Client: My target is a probable octanoyltransferase from Cyanidium caldarium: MMLIIRYGLLNFETSWVHQKTMVFIQIRKRQKKKLSIYLKHPQVYTLGHRANKEYISFCSNNTLVNLHRVDRGGEVTYHDYGQVIIYNITHLQKINRNVNIYIANLEQLGKRILLLYKTKSTKKEKFPGIWIQQKKIVALGIKIIQRTTFHGLSINFSCSKRNYELILACGIKDGISVNFNEIHKKNSQNQFYWKYKIVLLIVDILAFNNIISF

My starting design is an 82-residue minibinder: EVIIDVLVPLLGARDVEVAVEPEDPDLVEVLEITLYRIGRLVLARLRVRRFSPERTTLRVRFRYRDPDGRLRETIVEVTIVN

Backbone model:
Amino acid sequence: MMLIIRYGLLNFETSWVHQKTMVFIQIRKRQKKKLSIYLKHPQVYTLGHRANKEYISFCSNNTLVNLHRVDRGGEVTYHDYGQVIIYNITHLQKINRNVNIYIANLEQLGKRILLLYKTKSTKKEKFPGIWIQQKKIVALGIKIIQRTTFHGLSINFSCSKRNYELILACGIKDGISVNFNEIHKKNSQNQFYWKYKIVLLIVDILAFNNIISF
Amino acid sequence: EVIIDVLVPLLGARDVEVAVEPEDPDLVEVLEITLYRIGRLVLARLRVRRFSPERTTLRVRFRYRDPDGRLRETIVEVTIVN
Repeated sequence: MMLIIRYGLLNFETSWVHQKTMVFIQIRKRQKKKLSIYLKHPQVYTLGHRANKEYISFCSNNTLVNLHRVDRGGEVTYHDYGQVIIYNITHLQKINRNVNIYIANLEQLGKRILLLYKTKSTKKEKFPGIWIQQKKIVALGIKIIQRTTFHGLSINFSCSKRNYELILACGIKDGISVNFNEIHKKNSQNQFYWKYKIVLLIVDILAFNNIISF
Repeated sequence: EVIIDVLVPLLGARDVEVAVEPEDPDLVEVLEITLYRIGRLVLARLRVRRFSPERTTLRVRFRYRDPDGRLRETIVEVTIVN
């Protein structure tokens, strides 16, 4: 059984506590229910476990910047209201092989969502995320505790490019991002229709733990 | 019979009330709603009976007073997949 919960707009810290609570409940109660969380965040920067704080100097010029060090893998990333976020809390039965398959499934989910918008995208070897013409449109970051996953992926539709570009000052070569709205001129007809189809893709890719090859 | 746990970050909330409305009452019935407080979170535990394996959605409406005493409402959509 899988649950998909849509929260709308939720601040990052609250969502992070919520994810950890759900991970704890699943581990303690040994109920291996699958949970996907579909939401958006207000403006926030997050530093992954190994991200170098020195690469983020924007605090000296903007005291209102919301910044958090988090327990996920990966580097610095940025979220705001122009981004769709899917967090996935699930149990991996065979951790050694299933981590790579799980990451591939998250990548496939990102690519399939972009195809709903008739947008072809690629995976780059050695560079996490989903890309269009050398620019990142989907960011991935995960954490696993006792074979239970959390965190997930984000898809850029209309993020602040100025705020995202502050990450480029960190010297990250793959930090250049792109929004869907930069690739396609405004198409207001499709935003509400896509909620339902995104739920169907979450079910297809994440509910059954199936291996999906490209 | 299925148990569904919905966590909501209703920090400092008082007088929390929950209503659950199926989008299609022919697919699922809400039998019981129990509220728990877990730290700064409110857990709504839903006991539901499914009449079909077909995918269905519940609207979970929270009404509460925030720390300032203002009435607030939060709606969470829960989709159940077999």

How does it sit?

Consultant: Every structure and outcome here is predicted; none is measured. Binder strand 6 pairs with a target strand, with E77, D79's predecessor T79, and V81 making backbone hydrogen bonds to target R6, I4 and M2. Binder L7 and P9 on strand 1, and L41 on strand 4, cover the target helix spanning T14 to M22.

Client: What does T56Q+T79I+N82D do?

Consultant: The predicted effect is neutral. I79 keeps the backbone pairing and reaches target V199, while Q56 and D82 scarcely engage. The start remains the incumbent, the design each variant builds on.

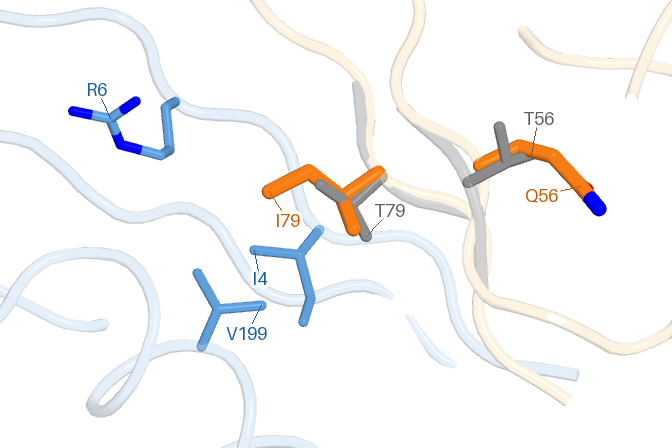
T79I and T56Q with target I4, R6 and V199, showing old side chains gray, new ones orange and target residues blue. Here and below, any dashes link polar atoms that lie close in one sampled model; the text goes by what most predictions agree on, which may be fewer bonds.

Client: And L7T+P9N+V81I?

Consultant: It comes out level. T7 adds hydrogen bonds to target Y7 and H18, N9 bonds to target T14, and I81 reaches target I4. Lost contacts with target T21 and L10 may offset these gains.

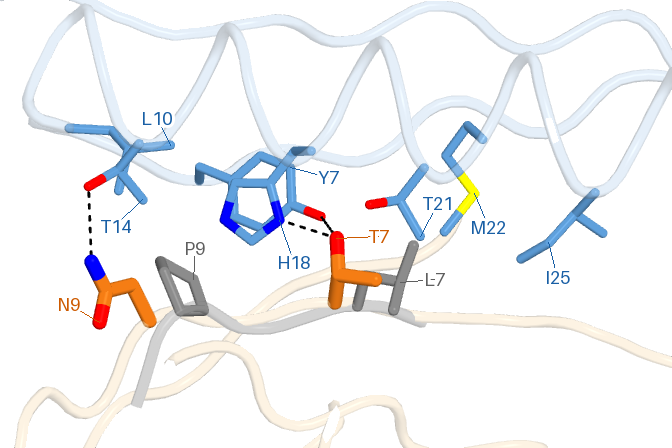
L7T and P9N with target Y7, T14, H18 and M22.

Client: What about V2W+I4L+V6T+V76L?

Consultant: It is predicted to destabilize the complex greatly. W2 still meets target M1, L4 now does too, and L76 adds target I5, which T6 only grazes. These contacts do not explain the loss.

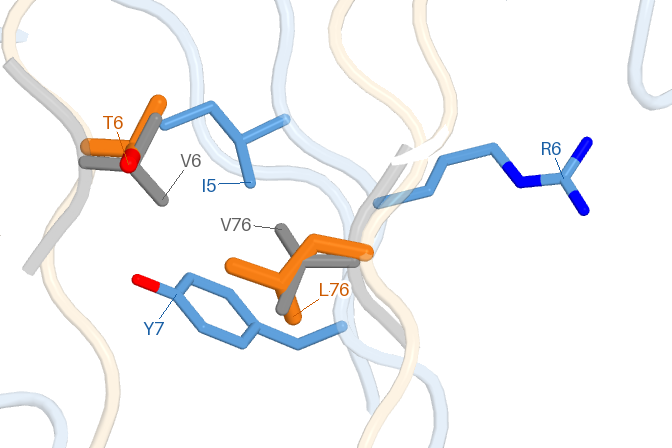
V76L and V6T with target I5, R6 and Y7.

Client: How does V8Q+V78I+T79I+V81I fare?

Consultant: The prediction hardly moves. Q8 brushes target Y7, I78 shifts from target I5 to L3, and I79 and I81 both lean against target I4. The extra hydrophobic bulk brings no evident benefit.

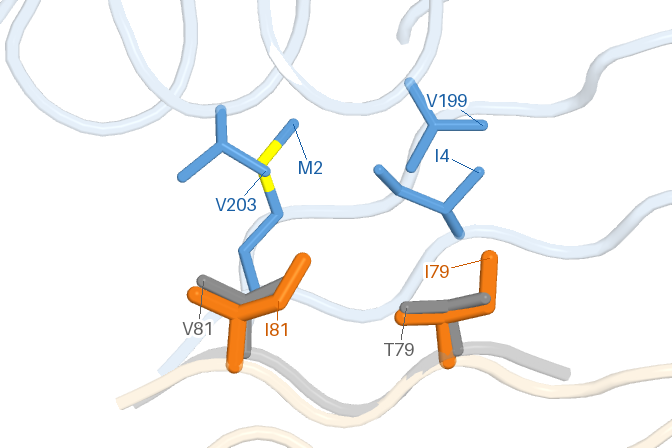
V81I and T79I with target M2, I4, V199 and V203.

Client: And V8L+L41F+T79D?

Consultant: This variant comes out ahead in the prediction and becomes the incumbent. D79 keeps the strand pairing, adds a salt bridge to target R6 and meets target V199. F41 trades target T21 for T14 while keeping V17, and L8 skims target Y7. Charge pairing and a broad ring against the helix could both help, but neither is isolated.

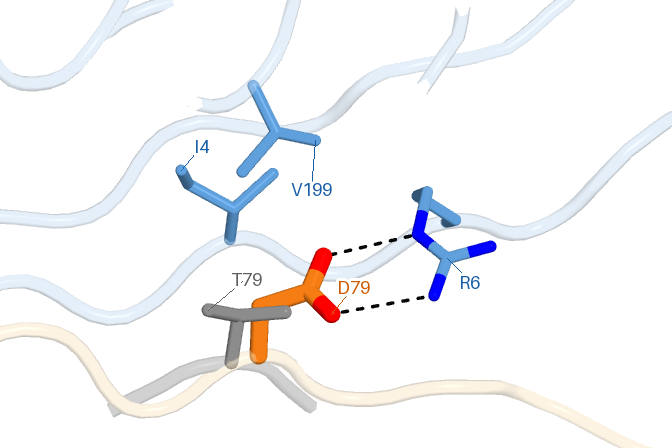
T79D with target I4, R6 and V199.

Client: What about R45Y+V78L+D79Y+V81T?

Consultant: The predicted effect is negligible. Y79 gives up the bridge to target R6 but spreads over target I4, V199, L200 and V203, perhaps an even exchange. L78 adds target L3, T81 preserves the pairing, and Y45 makes no lasting contact.

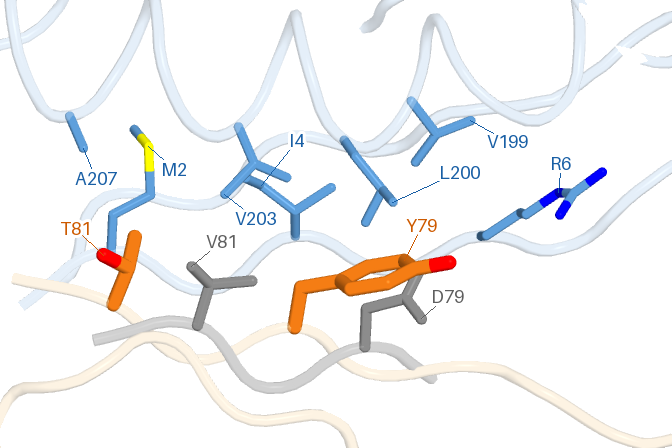
D79Y and V81T with target I4, R6, V199, L200 and V203.

Client: And I3D+V76M+V81I?

Consultant: It comes out behind in the prediction. M76 and I81 gain hydrophobic contacts, and D3 retains the backbone hydrogen bond to target K33. Since V81I also appears in neutral variants, suspicion falls on the other mutations; aspartate, for one, generally suits strands poorly.

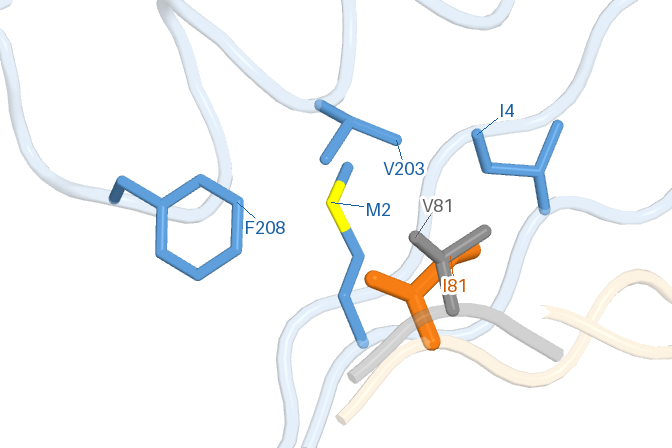
V81I with target M2, I4, V203 and F208.

Client: What does D5P+V6L+A19V+T56A do?

Consultant: It is predicted to stabilize the complex and is carried forward. P5 stays against target M22 and gains a backbone hydrogen bond to target H18, while the longer L6 reaches target I5. V19 and A56 lie outside the interface, so the strand 1 mutations are the likelier contributors.

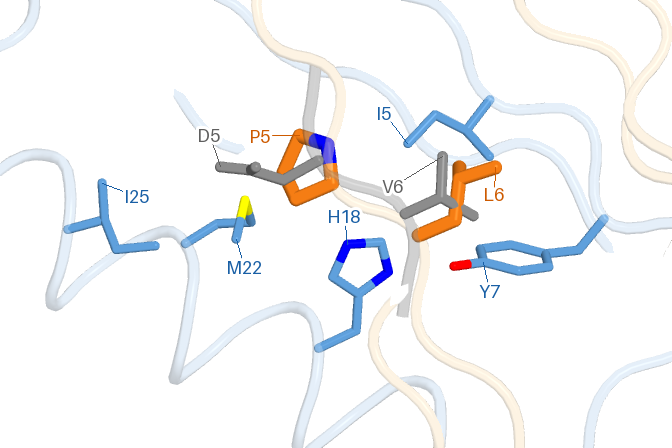
D5P and V6L with target I5, Y7, H18 and M22.

Client: And I3W+L6V+V78A?

Consultant: The predicted effect is strongly negative. W3 reaches target I25 and Q31, but V6 moves from target I5 to Y7, and the small A78 only grazes target I5. Uncovering that hydrophobic residue from both binder strands may be the cost.

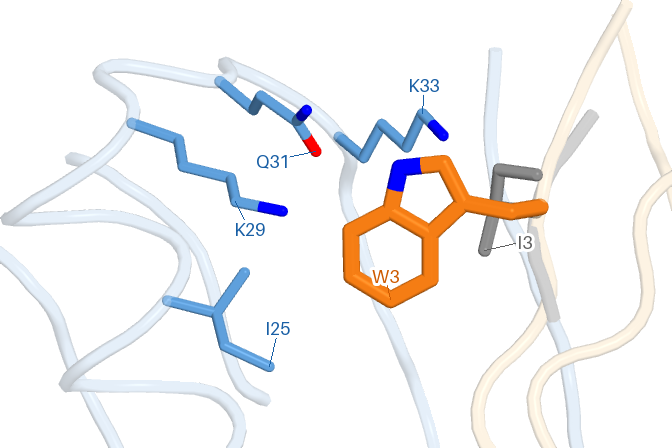
I3W with target I25, K29, Q31 and K33.

Client: How about P5D+L7F+R14T+F41S?

Consultant: It ties with the incumbent. S41 largely releases the target helix, while F7 lies against target H18, T21 and M22, possibly compensating. D5 loses the backbone bond to target H18, but binder L8 picks one up. Binder T14 stays clear.

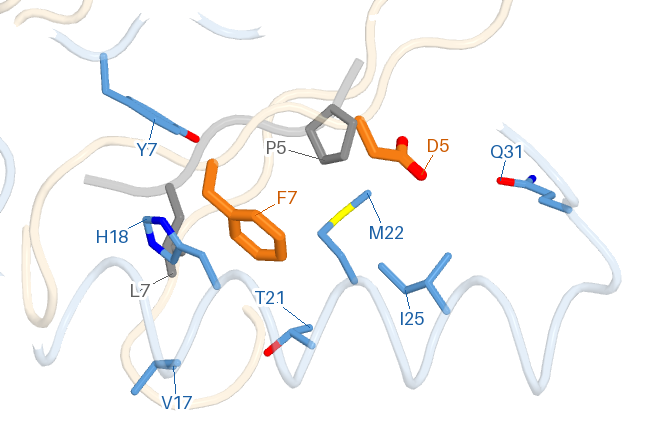
L7F and P5D with target Y7, H18, T21 and M22.

Client: And L11E+E17V+L43H?

Consultant: This variant is predicted to destabilize the complex. E11 and V17 make no lasting target contact, and H43 just brushes target T21. Elsewhere, binder R40 loses a salt bridge to target E13 and binder R45 nears the like-charged target K29, so the cause may be indirect.

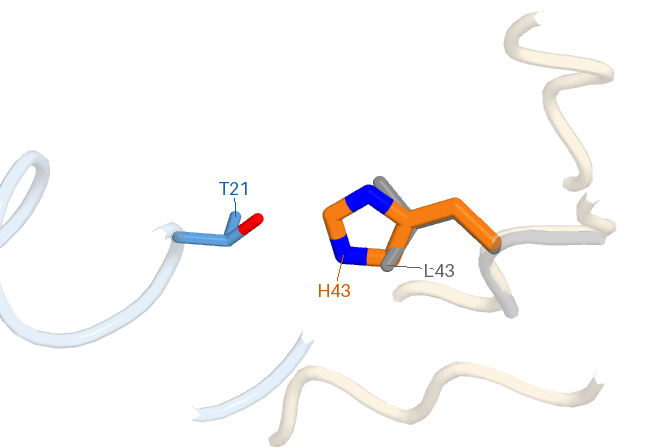
L43H with target T21.

Client: What about I3E+E77I+D79Q+N82L?

Consultant: It falls behind in the prediction. I77 and Q79 keep their backbone pairing, but both salt bridges to target R6 vanish, a plausible cause. E3 makes a backbone bond to target K33 and L82 meets target F208; their shares cannot be separated.

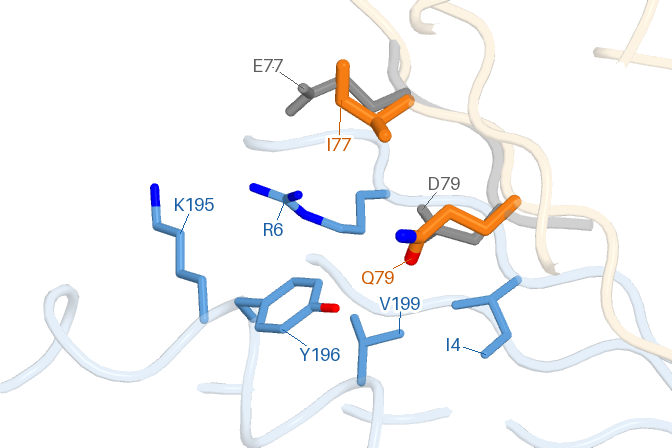
D79Q and E77I with target I4, R6 and K195.

Client: And L11E+V16I+T34P?

Consultant: The prediction is essentially unchanged. These binder positions, in loops and strand 3, do not engage the target before or after.

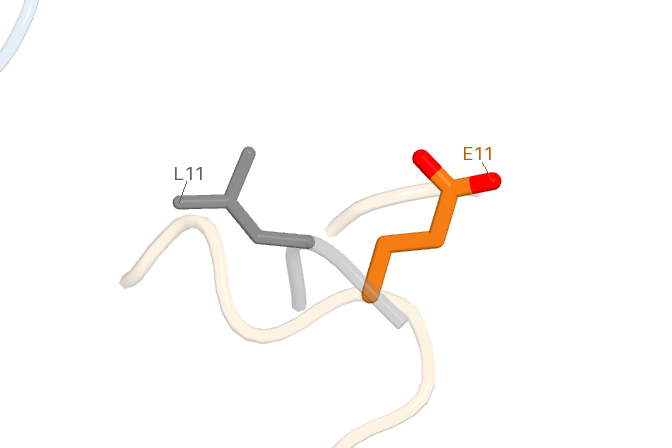
L11E, with no target residue near enough to draw.

Client: How does P9N+E23P+R40H+R55W fare?

Consultant: It comes out even. W55 on strand 5 covers target V199, L200 and V203, but H40 loses the bridge to target E13 and N9 loosens from target T14, so the changes may cancel. P23 stays clear.

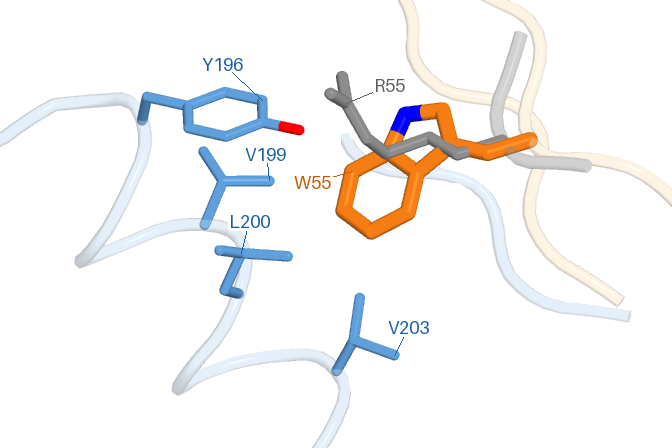
R55W with target Y196, V199, L200 and V203.

Client: And E17V+I38R+F51L?

Consultant: The predicted effect is neutral. None of these positions holds a target contact. Binder R40 again loses its bridge to target E13, suggesting that pairing is dispensable.

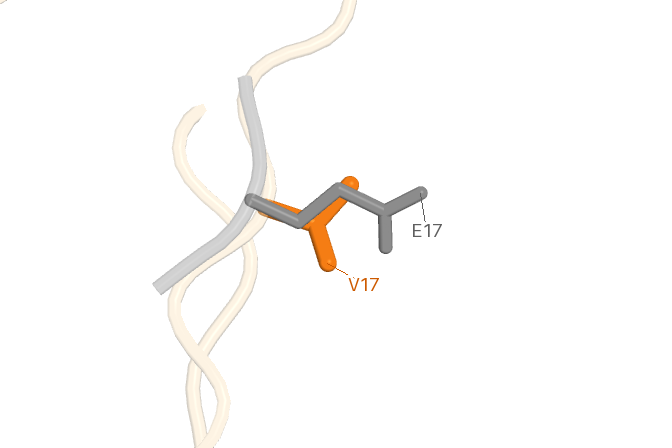
E17V, with no target residue within drawing range.

Client: What about R14T+R50V+L71P?

Consultant: It comes out slightly ahead in the prediction and becomes the incumbent. V50 drops a glancing contact with target M1, and binder T14 and P71 stay off the interface, so the contacts leave this small gain unexplained.

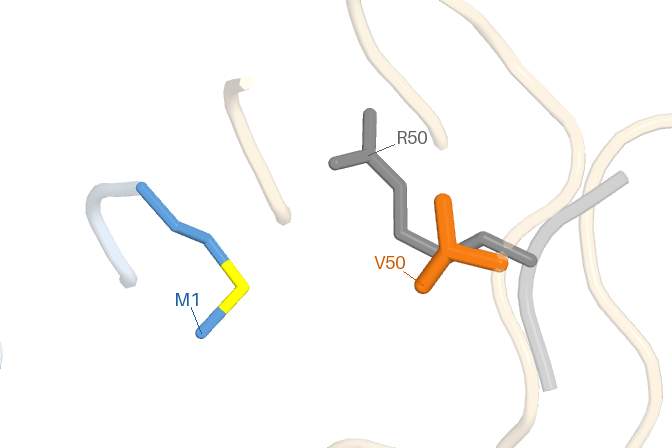
R50V with target M1.

Client: And E17Q+T34I+F41L?

Consultant: The predicted effect is negative. L41 meets target T21 in place of T14 and V17, and binder P5 loses target H18 and M22. Q17 and I34 make no lasting contact, pointing to the lost ring. F41S is tolerated alongside L7F, so an aromatic at either position may serve.

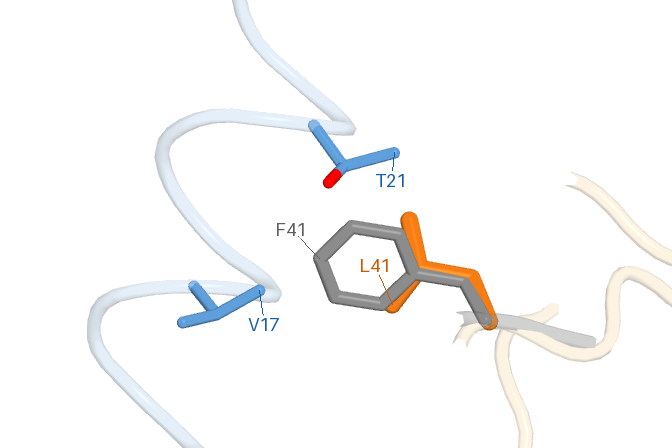
F41L with target V17 and T21, the old binder laid onto the new pose.

Client: Which design is best overall?

Consultant: The incumbent, far ahead of the start and with a confidently predicted interface: EVIIPLLLPLLGATDVEVVVEPEDPDLVEVLEITLYRIGRFVLARLRVRVFSPERATLRVRFRYRDPDGRPRETIVEVDIVN

It carries V8L+L41F+T79D, D5P+V6L+A19V+T56A and R14T+R50V+L71P.

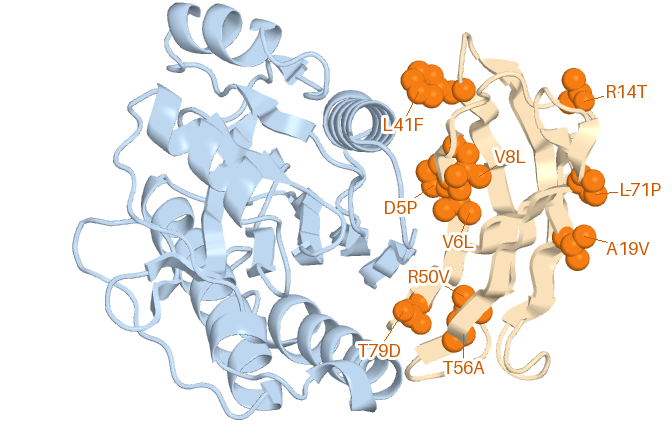
The final complex, target pale blue and binder pale orange, with side chains that differ from the start as orange spheres.

Client: What does this target want from a binder?

Consultant: The predictions favor backbone pairing through binder positions 77, 79 and 81, with acidic side chains at 77 and 79 facing target R6, although a variant with tyrosine at 79 holds level. They also favor hydrophobic cover for the target strand: binder L6 and V78 on target I5, binder I4 and I80 on target L3, and binder V76 on target Y7. Against the target helix, the preferred set is binder P5, L7, P9 and an aromatic F41.

They disfavor removing both acids, shrinking positions 6 and 78 together, or dropping the ring at 41 without compensation. Every variant replacing binder I3 or V76 also falls behind. These lessons are inferred from grouped mutations, and extra contacts alone often bring no predicted gain.